Nanobody mutants against dihydrodipicolinate reductase

Target, dihydrodipicolinate reductase from Rhodobacterales (possibly a single domain of it): MSDKLIWQRINNVGMFCEQITGKHLTSGGLEFVIYPDGRISGTADGQKFSGSWVWRDGFFCRKAELEGKDLGVDCEVIEISNDQMRYTRDKGMGDSAVVEIGKSVPG

Starting nanobody, numbered sequentially along the chain: EVQLVESGGGLVQAGGSLRLFCAASGFTVSKYDMAWLRQAPGKRREWVALILDNGVIHYADSVKDRFTISRDNAKNTVSLQMNSLKPEDTAIYFCARRGSFGPTLWGQGTQVTVSS

A model of the two together, with the target as the first chain:
Amino acid sequence: MSDKLIWQRINNVGMFCEQITGKHLTSGGLEFVIYPDGRISGTADGQKFSGSWVWRDGFFCRKAELEGKDLGVDCEVIEISNDQMRYTRDKGMGDSAVVEIGKSVPG
Amino acid sequence: EVQLVESGGGLVQAGGSLRLFCAASGFTVSKYDMAWLRQAPGKRREWVALILDNGVIHYADSVKDRFTISRDNAKNTVSLQMNSLKPEDTAIYFCARRGSFGPTLWGQGTQVTVSS
């Protein structure tokens, strides 16, 4: 009944790929996909971002660019609550954001 | 309560300058990635300047060499110095705190209007 408000940490890459990769992730003007082959792509308010990720020691570790400008590297805690994903920077010590987990992307 | 409040907008003639200020409360700006974005009438909101928590600074190509983002840790503010302003810089300017892939906290914005 209240499962949407209870966050469960994703601790391994298998569960991450099962629950998150290949699906539309959205929040307001943000739309992106985390691909199982290690790519990230999306738009923030119509501006393109891209990146890559690896799973390391229980963290989602990514390198990203916004319109070609380097946003650096970060390793993040990933949590889910039903149809939502929360990602928290700096191995869980930084800023958090929440996105809706949508349908799988074609192909 | 966490909050961002922009100020310093106004009407300026082409070729002029303005300085925008963003006051943060409830958190320390130097510990986060911070940004200025803008939205012109009928257009999508776009980023214009970034200052990462490690001090790296980026600008959108359209404002590079004309705009300067900076932090003032004593006042807990981020500012945007805008020089050589053009009519296409007319927009509402927003200060934002960024998460991994986009803003997570916004101010209400301040209007900048550049007349020819």

All structures and binding outcomes here are predictions from computed complexes, not measurements.

1. What R98W/G99I did to predicted binding, relative to the starting nanobody, was reduce it sharply. Both CDR3 residues had only grazed the target's R89 and D95, with R98 also brushing its L66 and L71. The mutant had no reliable docked position, so the contacts could not show whether either larger side chain was at fault. The starting design remained the parent.

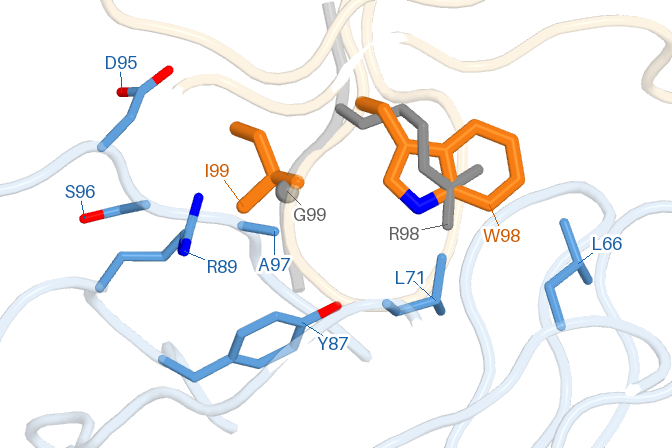
R98W/G99I with target L66, L71, Y87, R89, D95, S96 and A97, showing old side chains in gray, new ones in orange and target residues in blue. These views use one predicted model apiece and draw its polar contacts as dashes; the text goes by what most predictions agree on, which may be fewer bonds.

2. H58D/R97V/T104H came with a large predicted loss in complex formation. In the parent, H58 lay against target K69 and hydrogen-bonded to the backbone of D70, R97 formed a salt bridge with target D95, and T104 hydrogen-bonded to that same aspartate. No dependable pose emerged for the mutant. Valine cannot form a salt bridge, which may have mattered, but the changes were not separated.

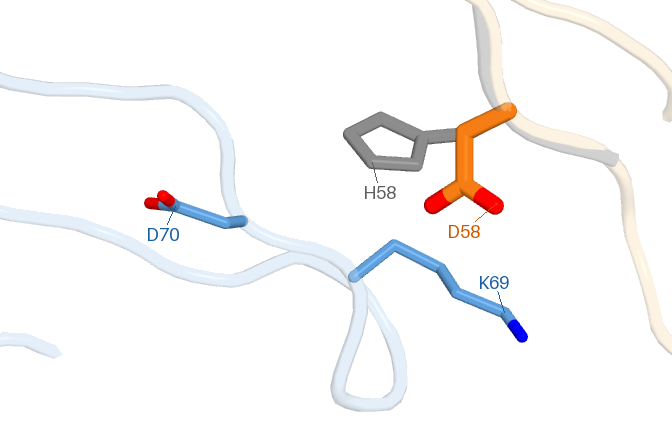
H58D beside target K69 and D70, with the mutant overlaid on the parent's pose.

3. With D53I/F101Y, the complex was expected to be far less stable. Binder D53 had no consistent partner, whereas F101 sat among target L30, F32, I40, F49, R62 and Y87, a largely hydrophobic patch. Tyrosine keeps the ring and adds a hydroxyl. The mutant could not be placed with confidence, leaving the cause open.

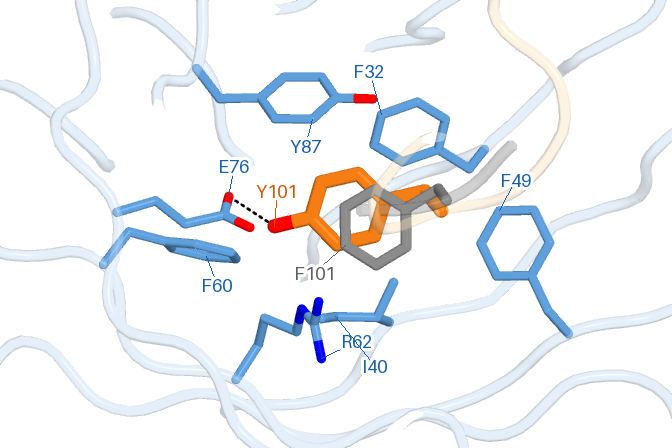
F101Y with target F32, I40, F49, F60, R62, E76 and Y87.

4. For G99I/F101Y, predicted affinity was greatly lowered. This mutant added bulk on both sides of binder S100, where G99 had skimmed target R89 and D95 and F101 had occupied the hydrophobic patch. Again there was no trustworthy pose to explain the result, and the parent stayed.

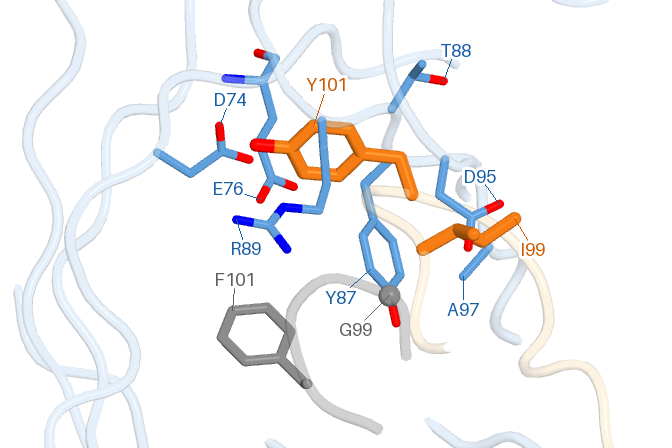
G99I/F101Y overlaid on the parent's pose, with target D74, E76, Y87, T88, R89, D95 and A97.

5. R98W/F101Y/G102S improved predicted binding and became the parent. W98 packed against target L66, which the arginine had hardly reached. Y101 kept target F32, F49, R62 and Y87, trading L30 and I40 for A64, while S102 lightly touched L30 and A44. Binder G99 and S100 also gained backbone hydrogen bonds to target R89 and R62, respectively. An indole suits a leucine surface, but R98W and F101Y had both appeared in losing mutants, so the benefit probably depended on the combination.

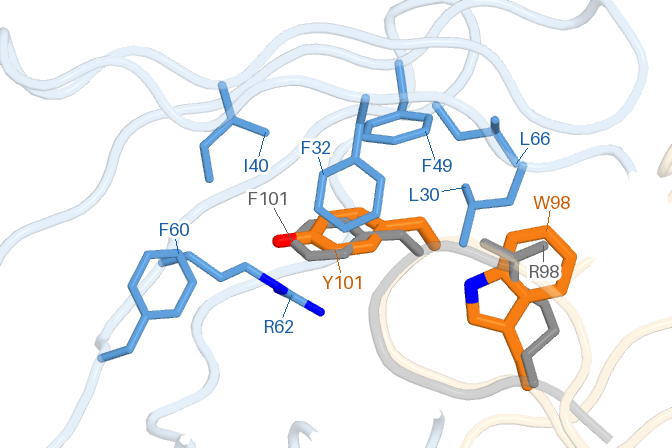
R98W and F101Y with target L30, F32, I40, F49, F60, R62 and L66.

6. The computed consequence of D33E/Y101E was a heavy loss of binding. Binder D33 had formed a salt bridge with target R89, and glutamate kept that charge on a longer arm. At 101, a carboxylate replaced the ring that had rested on target F32, F49 and Y87. Putting charge into that patch was a plausible cost, although no reliable pose supported the inference.

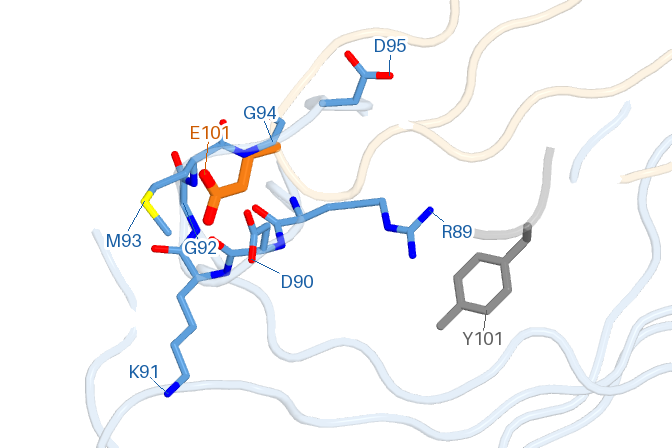
Y101E overlaid on the parent's pose, with target R89, D90, K91, G92, M93, G94 and D95.

7. Once the binder acquired L50N/T104N, the modelled complex was much less stable. L50 had made only glancing contact with target L71, while T104 had packed against target D95 and hydrogen-bonded to it. Asparagine can hydrogen-bond too, but it is shaped differently from threonine and is far more polar than leucine. The mutant gave no convincing pose, and the old contacts did not explain so large a drop.

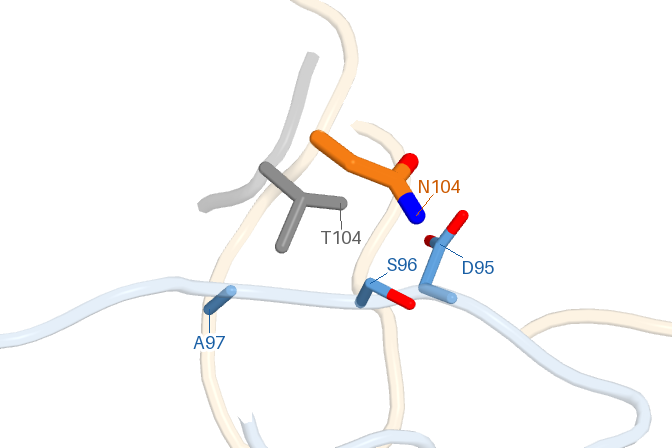
T104N near target D95, S96 and A97, with the mutant overlaid on the parent's pose.

8. With D33N/L52F/Y101S, predicted affinity fell far below the parent's. The changes removed the charge paired with target R89, enlarged the residue lying on target L71, and cut the ring at 101 down to a small polar group. Serine seemed unlikely to cover the hydrophobic patch, but without a dependable pose the loss could not be pinned on it.

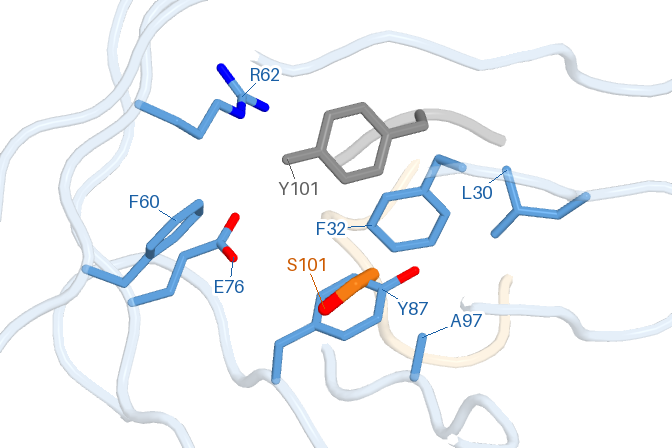
Y101S overlaid on the parent's pose, with target L30, F32, F60, R62, E76, Y87 and A97.

9. What Y32D/G99I did to predicted binding was improve it greatly, and this mutant became the parent. Binder Y32 had simply rested on target D95. D32 kept that contact and formed a salt bridge with target R89, despite sitting close to the like charge of D95. I99 gave up glycine's backbone hydrogen bond to R89 but packed across target Y87, D95, S96 and A97. Elsewhere, binder D53 gained a salt bridge to R89 and S102 settled against target L30, while the S100 backbone bond to R62 and the T104 bond to D95 were lost. Better packing and charge pairing plausibly outweighed those losses. G99I had failed in earlier company, so its value appeared to depend on its surroundings.

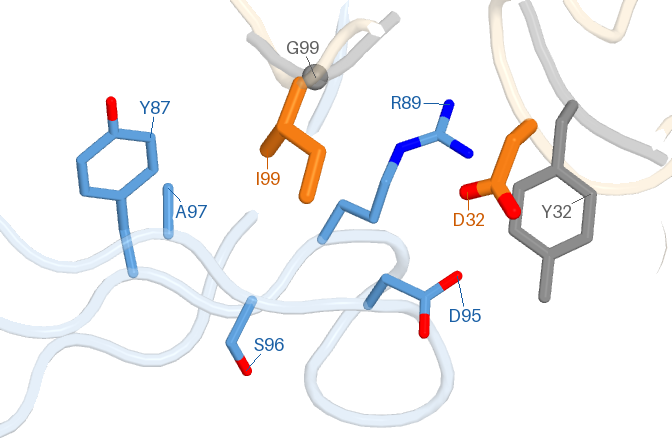
Y32D/G99I with target Y87, R89, D95, S96 and A97.

10. S100G/Y101V brought a large predicted loss in complex formation. S100 had hydrogen-bonded to target E76 and leaned on Y87, and glycine has no side chain for either job. Valine kept position 101 hydrophobic but offered much less surface than tyrosine. No firm pose was found, so either change could have been responsible.

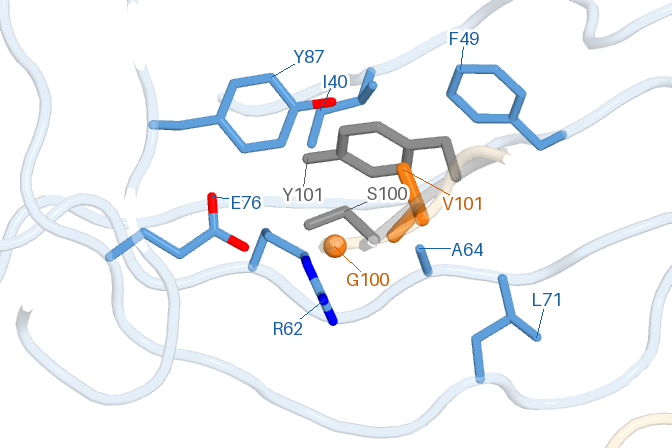
S100G/Y101V with target I40, F49, R62, A64, L71, E76 and Y87.

11. Given D33N/I99G, the complex was predicted to be far less stable. N33 only brushed target R89, where aspartate had made a salt bridge. G99 grazed R89 and D95 in place of isoleucine's broad packing on target Y87 and D95 through A97. The hydrogen bonds from binder S100 to R62 and T104 to D95 returned, but R45 lost its salt bridge to target D45 and S102 left L30. The recovered bonds apparently could not make up for the lost packing and ion pairs.

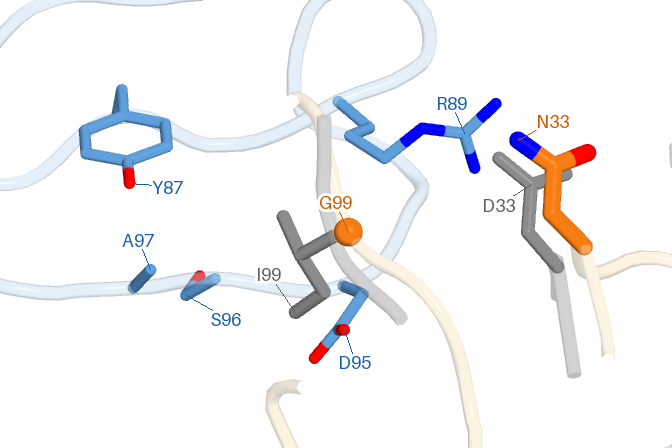
D33N/I99G with target Y87, R89, D95, S96 and A97.

12. For D33L/Y101W, computed affinity was sharply lowered. Leucine could not pair with target R89 as D33 had, and tryptophan put a larger ring where Y101 had fitted among target F32, F49, R62, A64 and Y87. The indole may have been too big, but this was a guess, since the mutant had no reliable pose and carried another change.

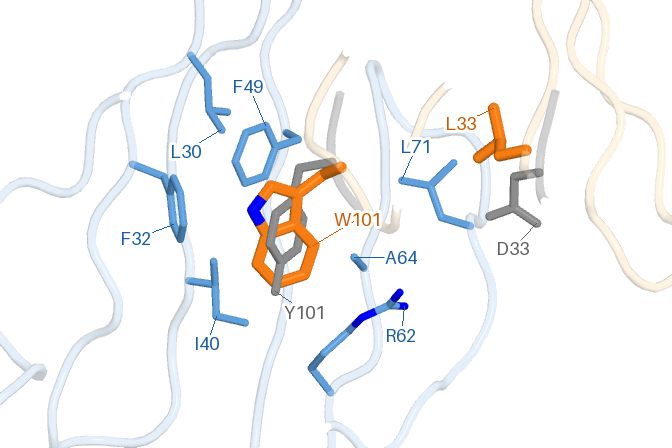
D33L/Y101W with target L30, F32, I40, F49, R62, A64 and L71.

13. D33S/L52V did essentially nothing to predicted binding, and the parent was kept. V52 still packed on target L71, so a smaller aliphatic residue served there. S33 had no steady target contact, while binder I99 gained packing against R89. The salt bridge from position 33 thus looked dispensable in this parent, perhaps because D32 and D53 also paired with R89. That pointed toward the partner changes, I99G and Y101W, as likelier causes of the previous two losses.

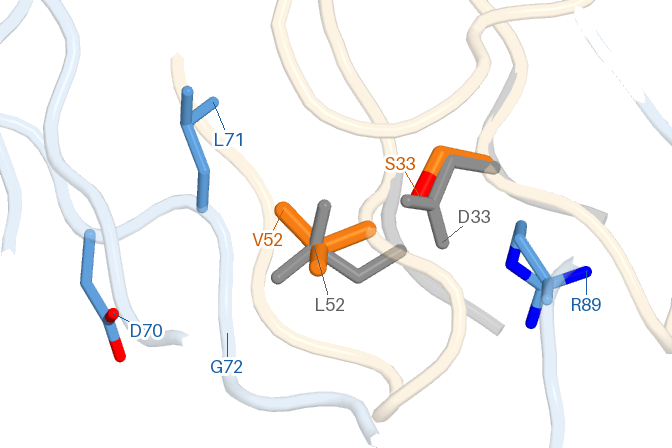
D33S/L52V with target D70, L71, G72 and R89.

14. The predicted consequence of I99H/T104M was a steep loss of binding. Histidine put a flat, polar ring in place of the branched hydrocarbon lying across target Y87, D95, S96 and A97. T104 by now made only faint contact with A97. That made position 99 the more natural suspect, although the mutant could not be docked reliably and the longer methionine might also have interfered.

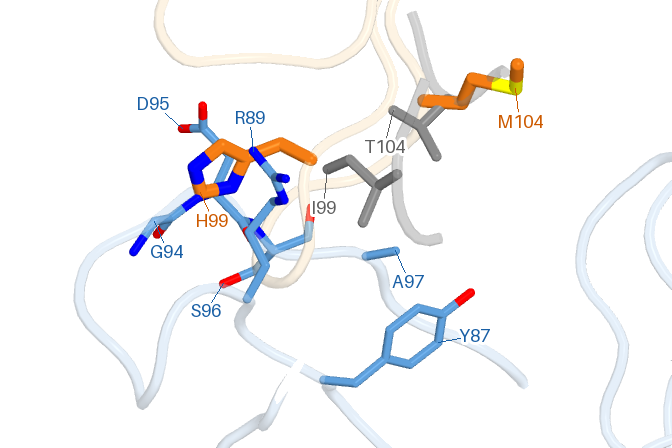
I99H/T104M overlaid on the parent's pose, with target Y87, R89, G94, D95, S96 and A97.

15. With D53I/Y59N, the complex was expected to be more stable, and the mutant became the parent. I53 merely brushed target R89, giving up the aspartate's salt bridge, and N59 touched target K69 as lightly as tyrosine had. Binder D33 also lost its bridge to R89, while I99 gained packing on that arginine and D32 stayed paired with it. Less crowding of acids around R89 may have helped, but the contacts did not clearly explain the gain, and D53I had been part of a losing mutant earlier.

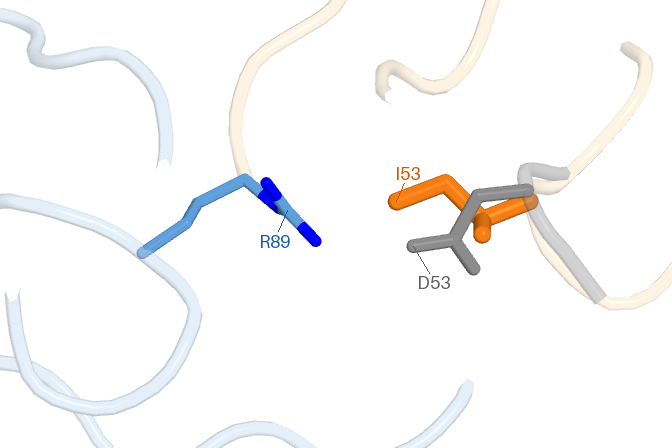
D53I beside target R89.

16. For D32Y/Y101F, predicted affinity was greatly lowered. Both changes restored starting residues, removing the carboxylate that paired with target R89 and the hydroxyl on the ring in the hydrophobic patch. No credible pose remained. Since Y32 and F101 had been compatible with the original complex, the remodelled loops had probably come to depend on at least one of their replacements.

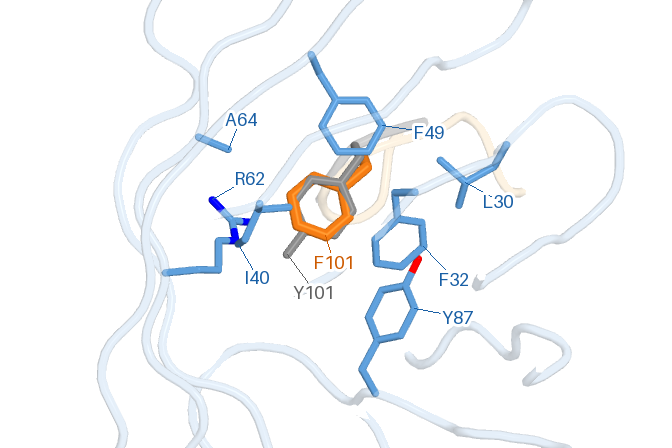
Y101F with target L30, F32, I40, F49, R62, A64 and Y87.

The best design overall was mutant 15, predicted to bind far better than the start and with a confidently modelled interface. It carried Y32D/D53I/Y59N/R98W/G99I/F101Y/G102S.

Final sequence: EVQLVESGGGLVQAGGSLRLFCAASGFTVSKDDMAWLRQAPGKRREWVALILINGVIHNADSVKDRFTISRDNAKNTVSLQMNSLKPEDTAIYFCARWISYSPTLWGQGTQVTVSS

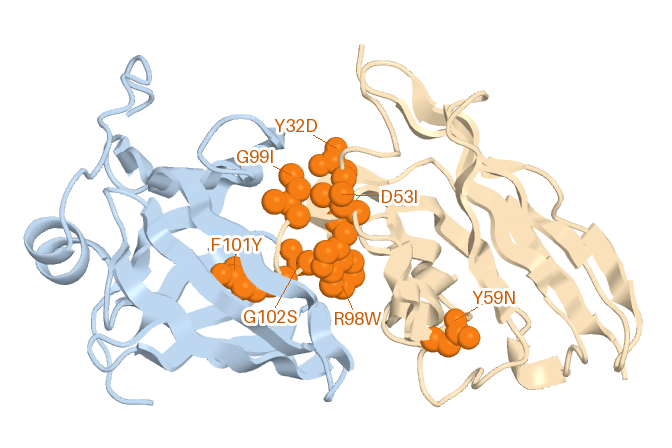
The whole final complex, with the target in pale blue, the binder in pale orange and side chains that differ from the start as orange spheres.

The predictions favored a CDR3 that covered the target's strand surface. That meant tyrosine at binder 101 against target F32, F49, R62, A64 and Y87, isoleucine at 99 across Y87, R89 and D95 through A97, and tryptophan at 98 on L66. Small polar residues flanked the tyrosine, with S100 bonding to target E76 and S102 resting on L30. These preferences came from combined changes, and several held only in the right company.

Around that core, the favored design paired binder D32 with target R89 and binder R97 with target D95. The additional acids at 33 and 53 were not needed to pair with R89, and either leucine or valine at 52 suited target L71. Binder W47 packed on target Q47, L66 and K69, H58 bonded to the D70 backbone, and R45 and D61 formed salt bridges with target D45 and K69. Of those, only H58 was ever changed.

The predictions argued against charged, small or oversized residues at 101, glycine or histidine at 99, and returning 32 and 101 together to their starting residues. Every mutant that altered 97, 100 or 104 also fared badly, though always alongside other changes.